The binder covered a largely hydrophobic stretch of β-strands on signal peptidase I from a Clostridiales bacterium, along with the polar loops and short helix around it.

Target sequence: MVITDLFYTPHTGDIVVVQRDGADTTPLIKRVIATGGQKLDIDFDTWTVTVIDFDGTEHVLKEEYVNFMEGYSMAVGTTFSAGDYPITIPAGYIFVMGDNRNDSTDSRFSSVGLLKEEYIVGKVICRVFPIGKVRFF

Starting design, a 71-residue minibinder: QEEDEEDISPALRARLFEEFKARVAEILEHADPDVDVDVGPSHVDNMIYNRKGFRRFARKRIREMRREARQ

The target's Ile15, Val17, Ile29, Val121 and Val124 offered nonpolar packing, bordered by charged residues such as Asp21, Lys30, Asp99 and Glu118. Two binder loops lay along the strands, flanked by helices. Every structure and effect described here was computed by a predictive model, not measured. Each trial mutated the running best, initially the starting design.

## Trial 1: D45A and G53D

Together, D45A and G53D were expected to reduce affinity sharply. The binder's Asp45, in helix 2, had no steady contact, while Gly53, in helix 3, grazed target Glu118 and Ile120. The variant could not be placed reliably. Aspartate may have crowded that spot or repelled Glu118, but neither mutation was tested alone.

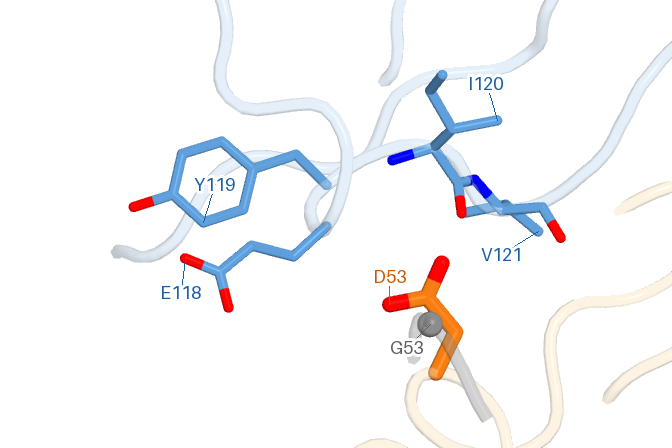
G53D near target Glu118 and Ile120, with the old side chain gray, the new one orange and target residues blue. Here and below, any dashes link polar atoms that lie close in one sampled model; the text counts only contacts that most of the models share.

## Trial 2: A31L

A31L was expected to make a much weaker binder. The small loop alanine had rested against target Ile29, and with leucine the model found no convincing arrangement, suggesting too little room for a larger side chain.

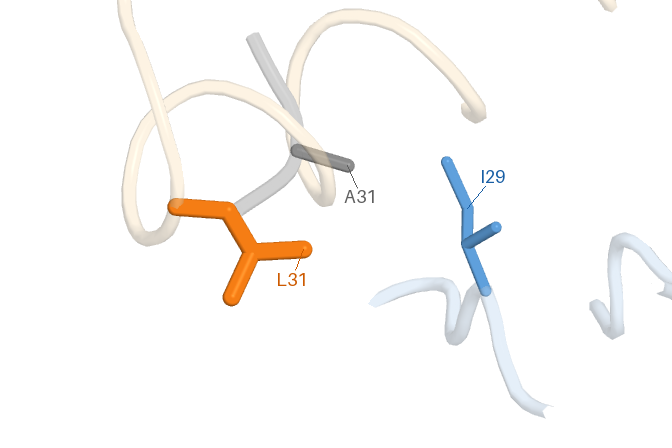
A31L beside target Ile29, with the variant overlaid on the earlier pose.

## Trial 3: F20Q and M47T

Combining F20Q with M47T was expected to cut affinity severely. The binder's Phe20, in helix 1, had covered target Val121, and loop residue Met47 had touched target Val17, Gly122 and Lys123. The pose became uncertain, perhaps because polar groups suited this nonpolar patch poorly.

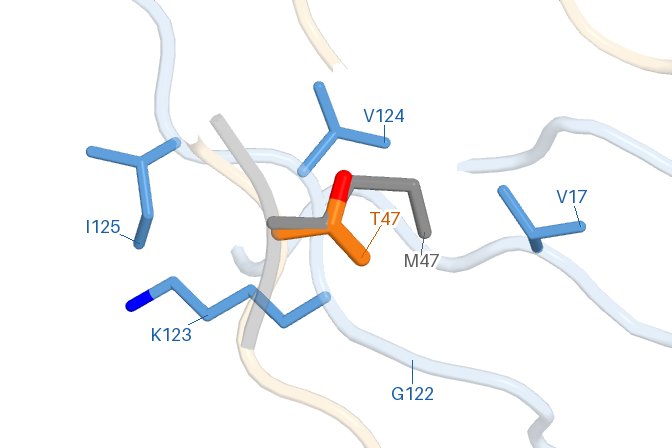
M47T near target Val17, Gly122 and Lys123.

## Trial 4: N50V

N50V was expected to reduce affinity. The loop asparagine had hydrogen-bonded to the backbone of target Glu117 and Ile120. Valine, lacking an amide, gave up those bonds and added only packing on target Val121, apparently a poor exchange. The binder's Asp34 also lost hydrogen bonds to target Ile29 and Ser104.

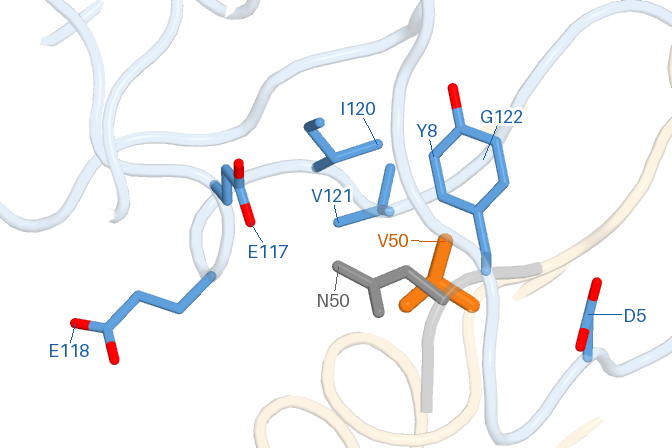
N50V near target Tyr8, Glu117, Ile120 and Val121.

## Trial 5: V37E

V37E was expected to enhance affinity, and it became the running best. Glutamate kept this loop position's packing on target Ile15 and Cys126, presumably through its methylene groups. Elsewhere, the binder's Phe17, Asp45 and Met47 gained contacts with target Val2, Met1 and Val124, respectively. The unchanged local contacts left the gain unexplained.

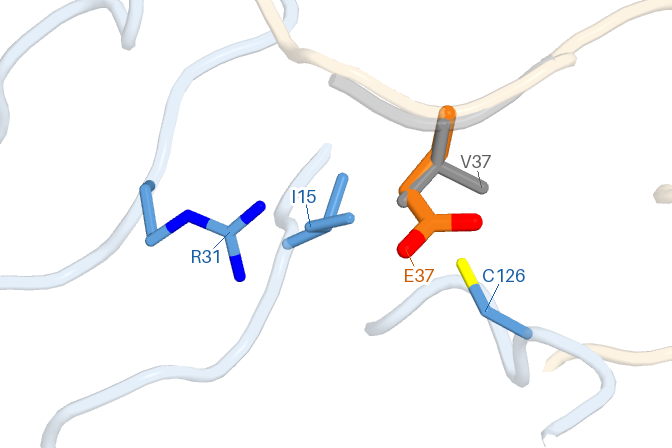
V37E near target Ile15, Arg31 and Cys126.

## Trial 6: N50E

With N50E, the design was expected to be a far weaker binder. Glutamate lost asparagine's bonds to the backbone of target Glu117 and Ile120, and its packing on Ile120. A carboxylate cannot donate hydrogen bonds, and nearby target Glu117 and Glu118 may have repelled it.

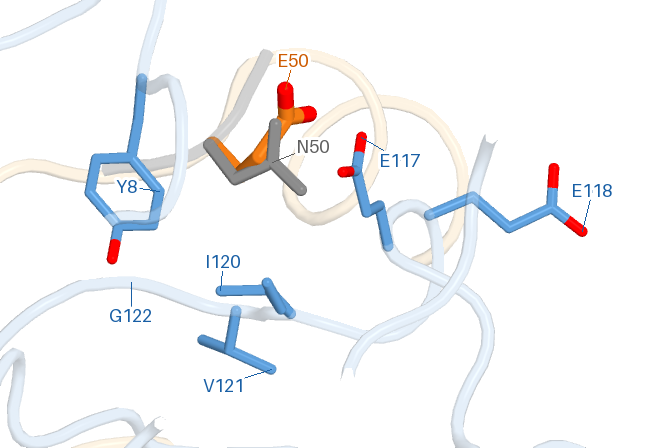
N50E near target Glu117, Glu118 and Ile120.

## Trial 7: L28A

A large drop in affinity was expected from L28A. The leucine, in helix 1, had only brushed target Val17 and Ile29, and alanine made no steady contact. The binder's Pro33 also left target Ile29, so leucine may have supported the neighboring loop.

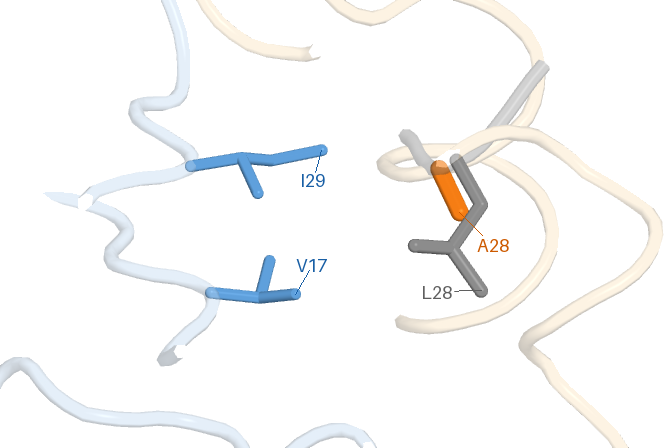
L28A near target Val17 and Ile29.

## Trial 8: D32E and D45N

D32E with D45N was expected to leave affinity about the same, and neither was kept. Binder loop position 32 had no steady contact with either side chain. Position 45 lost its backbone hydrogen bond to target Met1, suggesting that bond mattered little.

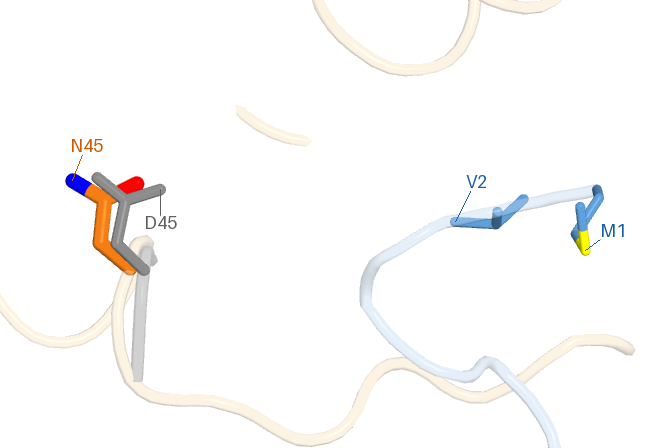
D45N near target Met1 and Val2.

## Trial 9: I27L and Y49F

The pair I27L and Y49F was expected to reduce affinity. In helix 1, leucine kept isoleucine's contact with target Pro27 but lost Val17. Binder loop residue Tyr49 had touched the target only lightly, and phenylalanine settled on target Ile3. The binder's Arg23 also lost its hydrogen bond to target Gln19. The mutations' effects could not be separated.

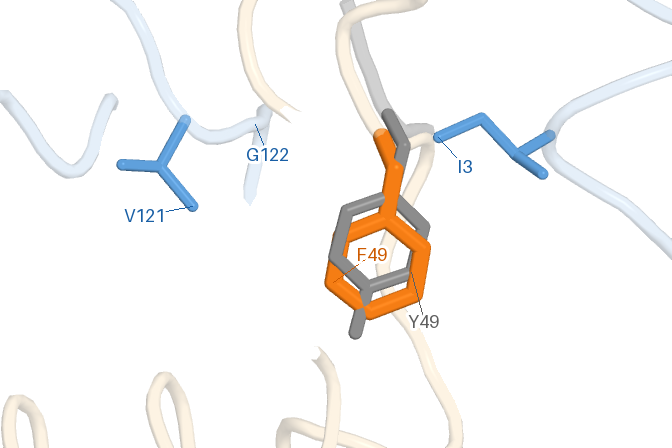
Y49F near target Ile3, Val121 and Gly122.

## Trial 10: V24Y and D34T

V24Y plus D34T was expected to weaken binding greatly. The binder's Val24, in helix 1, had sat on target Val121, while loop residue Asp34 had formed a salt bridge with target Lys30 and hydrogen bonds with Ile29, Asp99 and Ser104. No dependable pose emerged. Tyrosine's bulk, the missing charge or both could have been responsible.

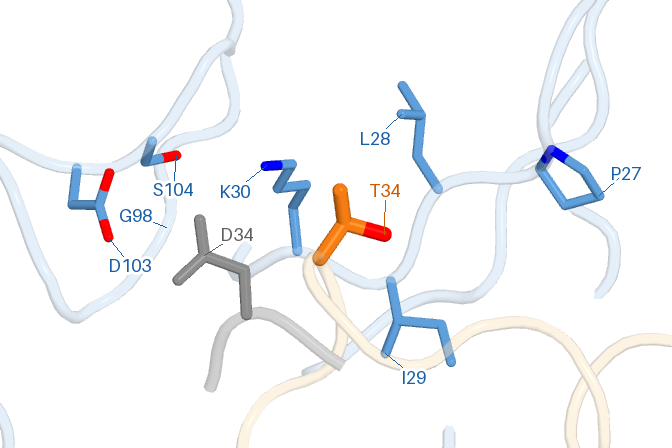
D34T near target Lys30 and Ser104, with the variant overlaid on the earlier pose.

## Trial 11: D34T and V39I

Pairing D34T with V39I was expected to give a weaker binder. Threonine, being uncharged, could not replace the salt bridge, and it kept none of aspartate's contacts. Along the same loop, binder position 39 traded target Ile29 and Val124 for Ile15, and Asp36 lost target Tyr65 and Asp99. The loop had probably lost its anchor.

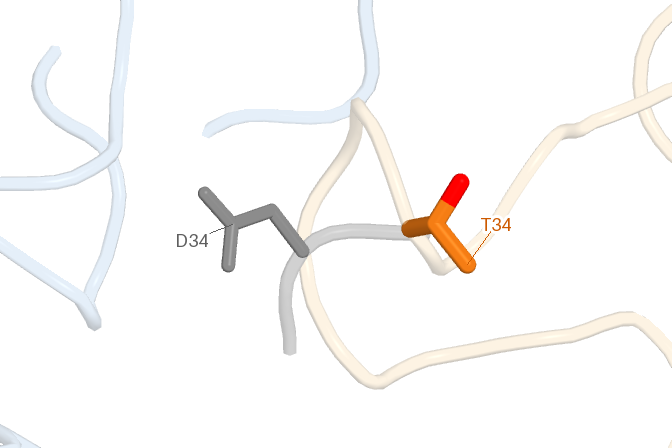
D34T with the old binder overlaid on the new pose and no target residue close enough to draw.

## Trial 12: N50K

Affinity was expected to fall with N50K. Lysine kept the backbone bond to target Val121 and packing on Ile120, but lost Tyr8 and both of asparagine's other hydrogen bonds. It formed no salt bridge with the nearby target glutamates, so positive charge offered no evident compensation.

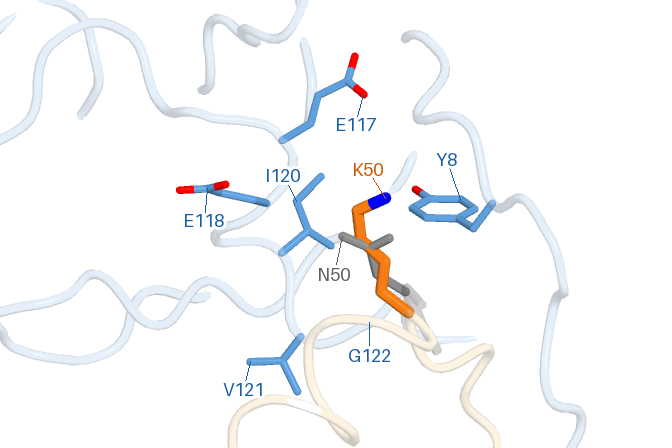
N50K near target Tyr8, Glu117 and Ile120.

## Trial 13: K21D and L28Y

K21D and L28Y, both in helix 1, were together expected to reduce affinity. Binder position 21 lost its faint contact with target Val2, and position 28 went from skimming target Val17 and Ile29 to skimming Val124. Salt bridges appeared elsewhere, including binder Glu37 with target Arg31, but apparently did not compensate.

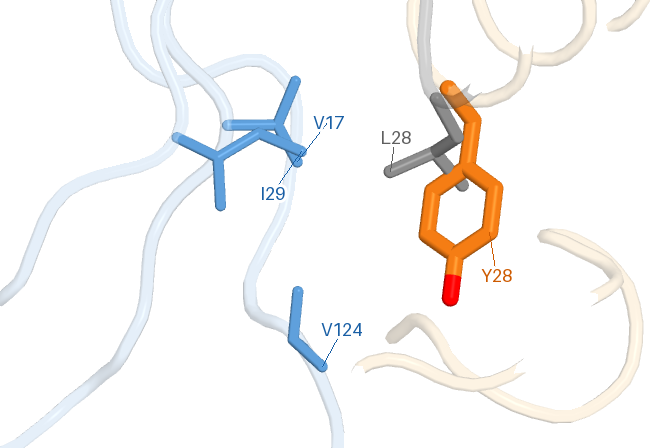
L28Y near target Val17, Ile29 and Val124.

## Trial 14: R56H

R56H was expected to have little effect on affinity and was not carried forward. In helix 3, histidine replaced arginine's salt bridge to target Asp21 with a hydrogen bond and still lay against target Glu118 and Tyr119. A full positive charge seemed dispensable here.

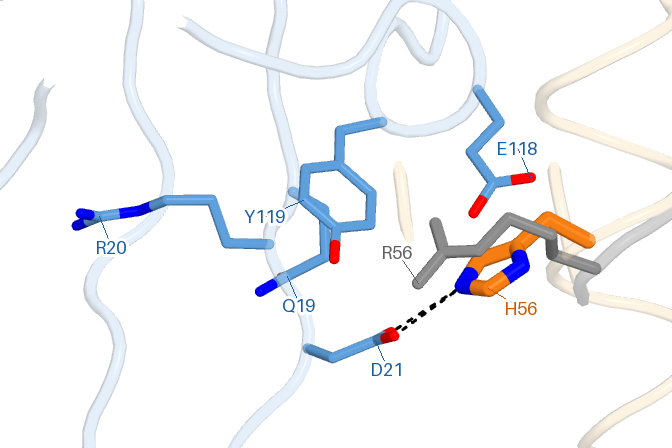
R56H near target Asp21, Glu118 and Tyr119.

## Trial 15: M47V

No appreciable change in affinity was expected from M47V, so the running best stood. Methionine had reached target Val17, Gly122, Lys123 and Val124, whereas the shorter valine touched only Gly122. Methionine's long reach therefore appeared optional.

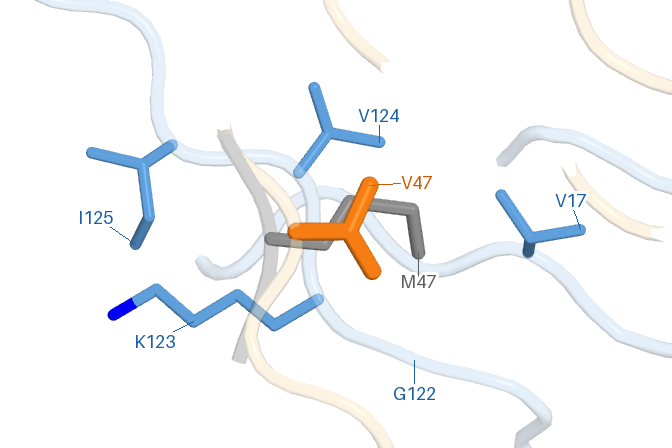
M47V near target Val17, Gly122 and Val124.

## Trial 16: V39T and M47L

The variant carrying V39T and M47L was expected to be a much weaker binder. Its pose shifted: threonine left target Ile29 and Val124 for Arg127, and leucine retained only target Val124. A hydroxyl may have suited the nonpolar site at binder position 39 poorly, though leucine's shape could also have contributed.

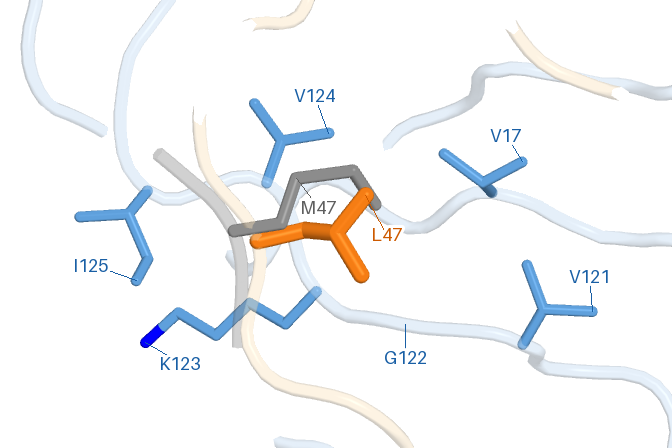
M47L near target Val17, Gly122, Lys123 and Val124.

## Trial 17: P33V and D34E

P33V with D34E was expected to reduce affinity. Valine still touched target Ile29, and glutamate preserved the links to target Lys30, Asp99 and Ser104, but the backbone bond to Ile29 and packing on Gly98 disappeared. A longer acid or the loss of proline's rigidity may have disturbed the binder loop.

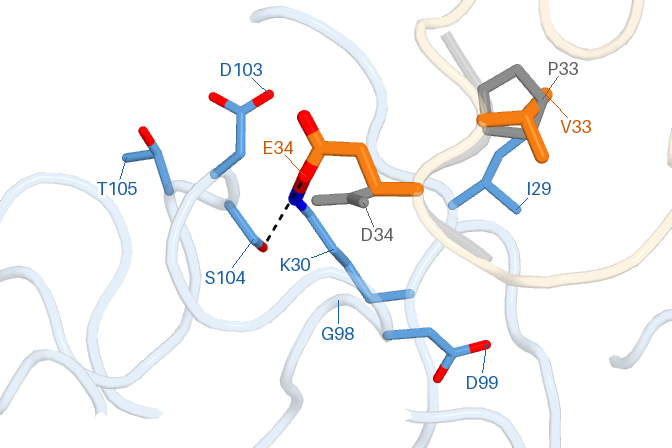
P33V and D34E near target Ile29, Lys30, Asp99 and Ser104.

## Trial 18: D36A and N50P

Together, D36A and N50P were expected to enhance affinity, and the variant became the running best. Alanine kept the contact with target Tyr65 and the backbone bond to Asp99, while removing a negative charge beside that aspartate. Proline gave up all of asparagine's hydrogen bonds but nestled against target Tyr8, Ile120, Val121 and Gly122, possibly stiffening the loop too. The binder's Glu37 gained a salt bridge with target Arg31, though it also lay near Asp99. Neither mutation could be credited alone.

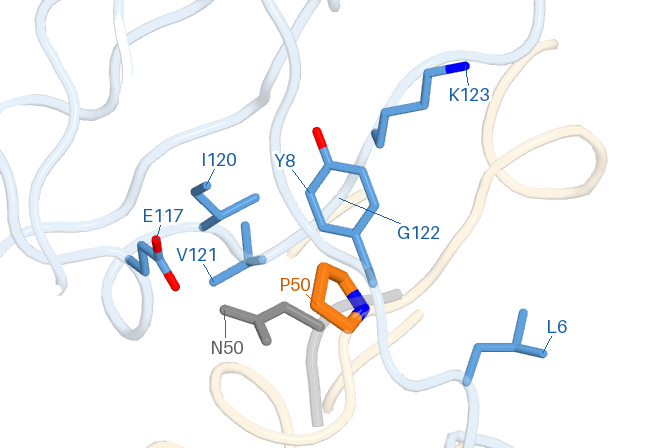
N50P near target Tyr8, Ile120, Val121 and Gly122.

## The resulting design

The best design overall carried D36A, V37E and N50P. It had a confidently modelled interface and was expected to be a much stronger binder than the starting design.

Final sequence: QEEDEEDISPALRARLFEEFKARVAEILEHADPDVAEDVGPSHVDNMIYPRKGFRRFARKRIREMRREARQ

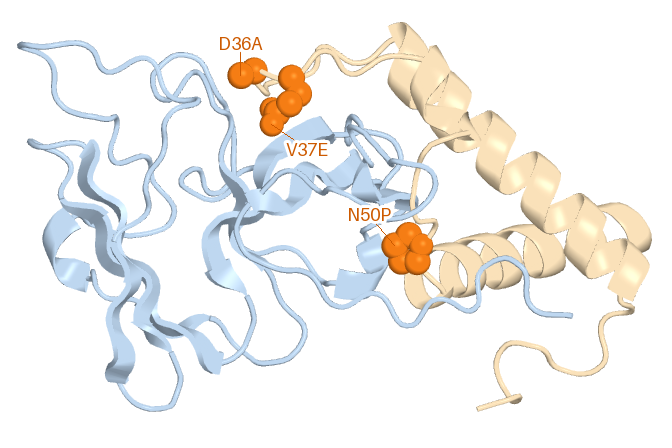
The final complex, with the target pale blue, the binder pale orange and side chains that differ from the start as orange spheres.

The predictions favored nonpolar cover for the target's strands: binder Phe20 and Val24 on target Val121, Ile27 on Val17 and Pro27, a small Ala31 on Ile29, and Val39 on Val124, with Leu28 retained despite its light contact. Binder Asn46 and Ile48 paired their backbones with target Ile125 and Lys123.

Among polar contacts, the models favored a short acid at binder position 34, facing target Lys30 and Ser104, and glutamate at 37, within reach of target Arg31. Proline at 50 was favored together with alanine at 36. Binder positions 47 and 56 tolerated valine and histidine, respectively.

The predictions argued against leucine at binder position 31, alanine at 28, and valine, lysine or especially glutamate at 50. Less certainly, because they came in pairs, they also disfavored replacing Asp34, enlarging Val24, or placing polar side chains at 20, 39 or 53.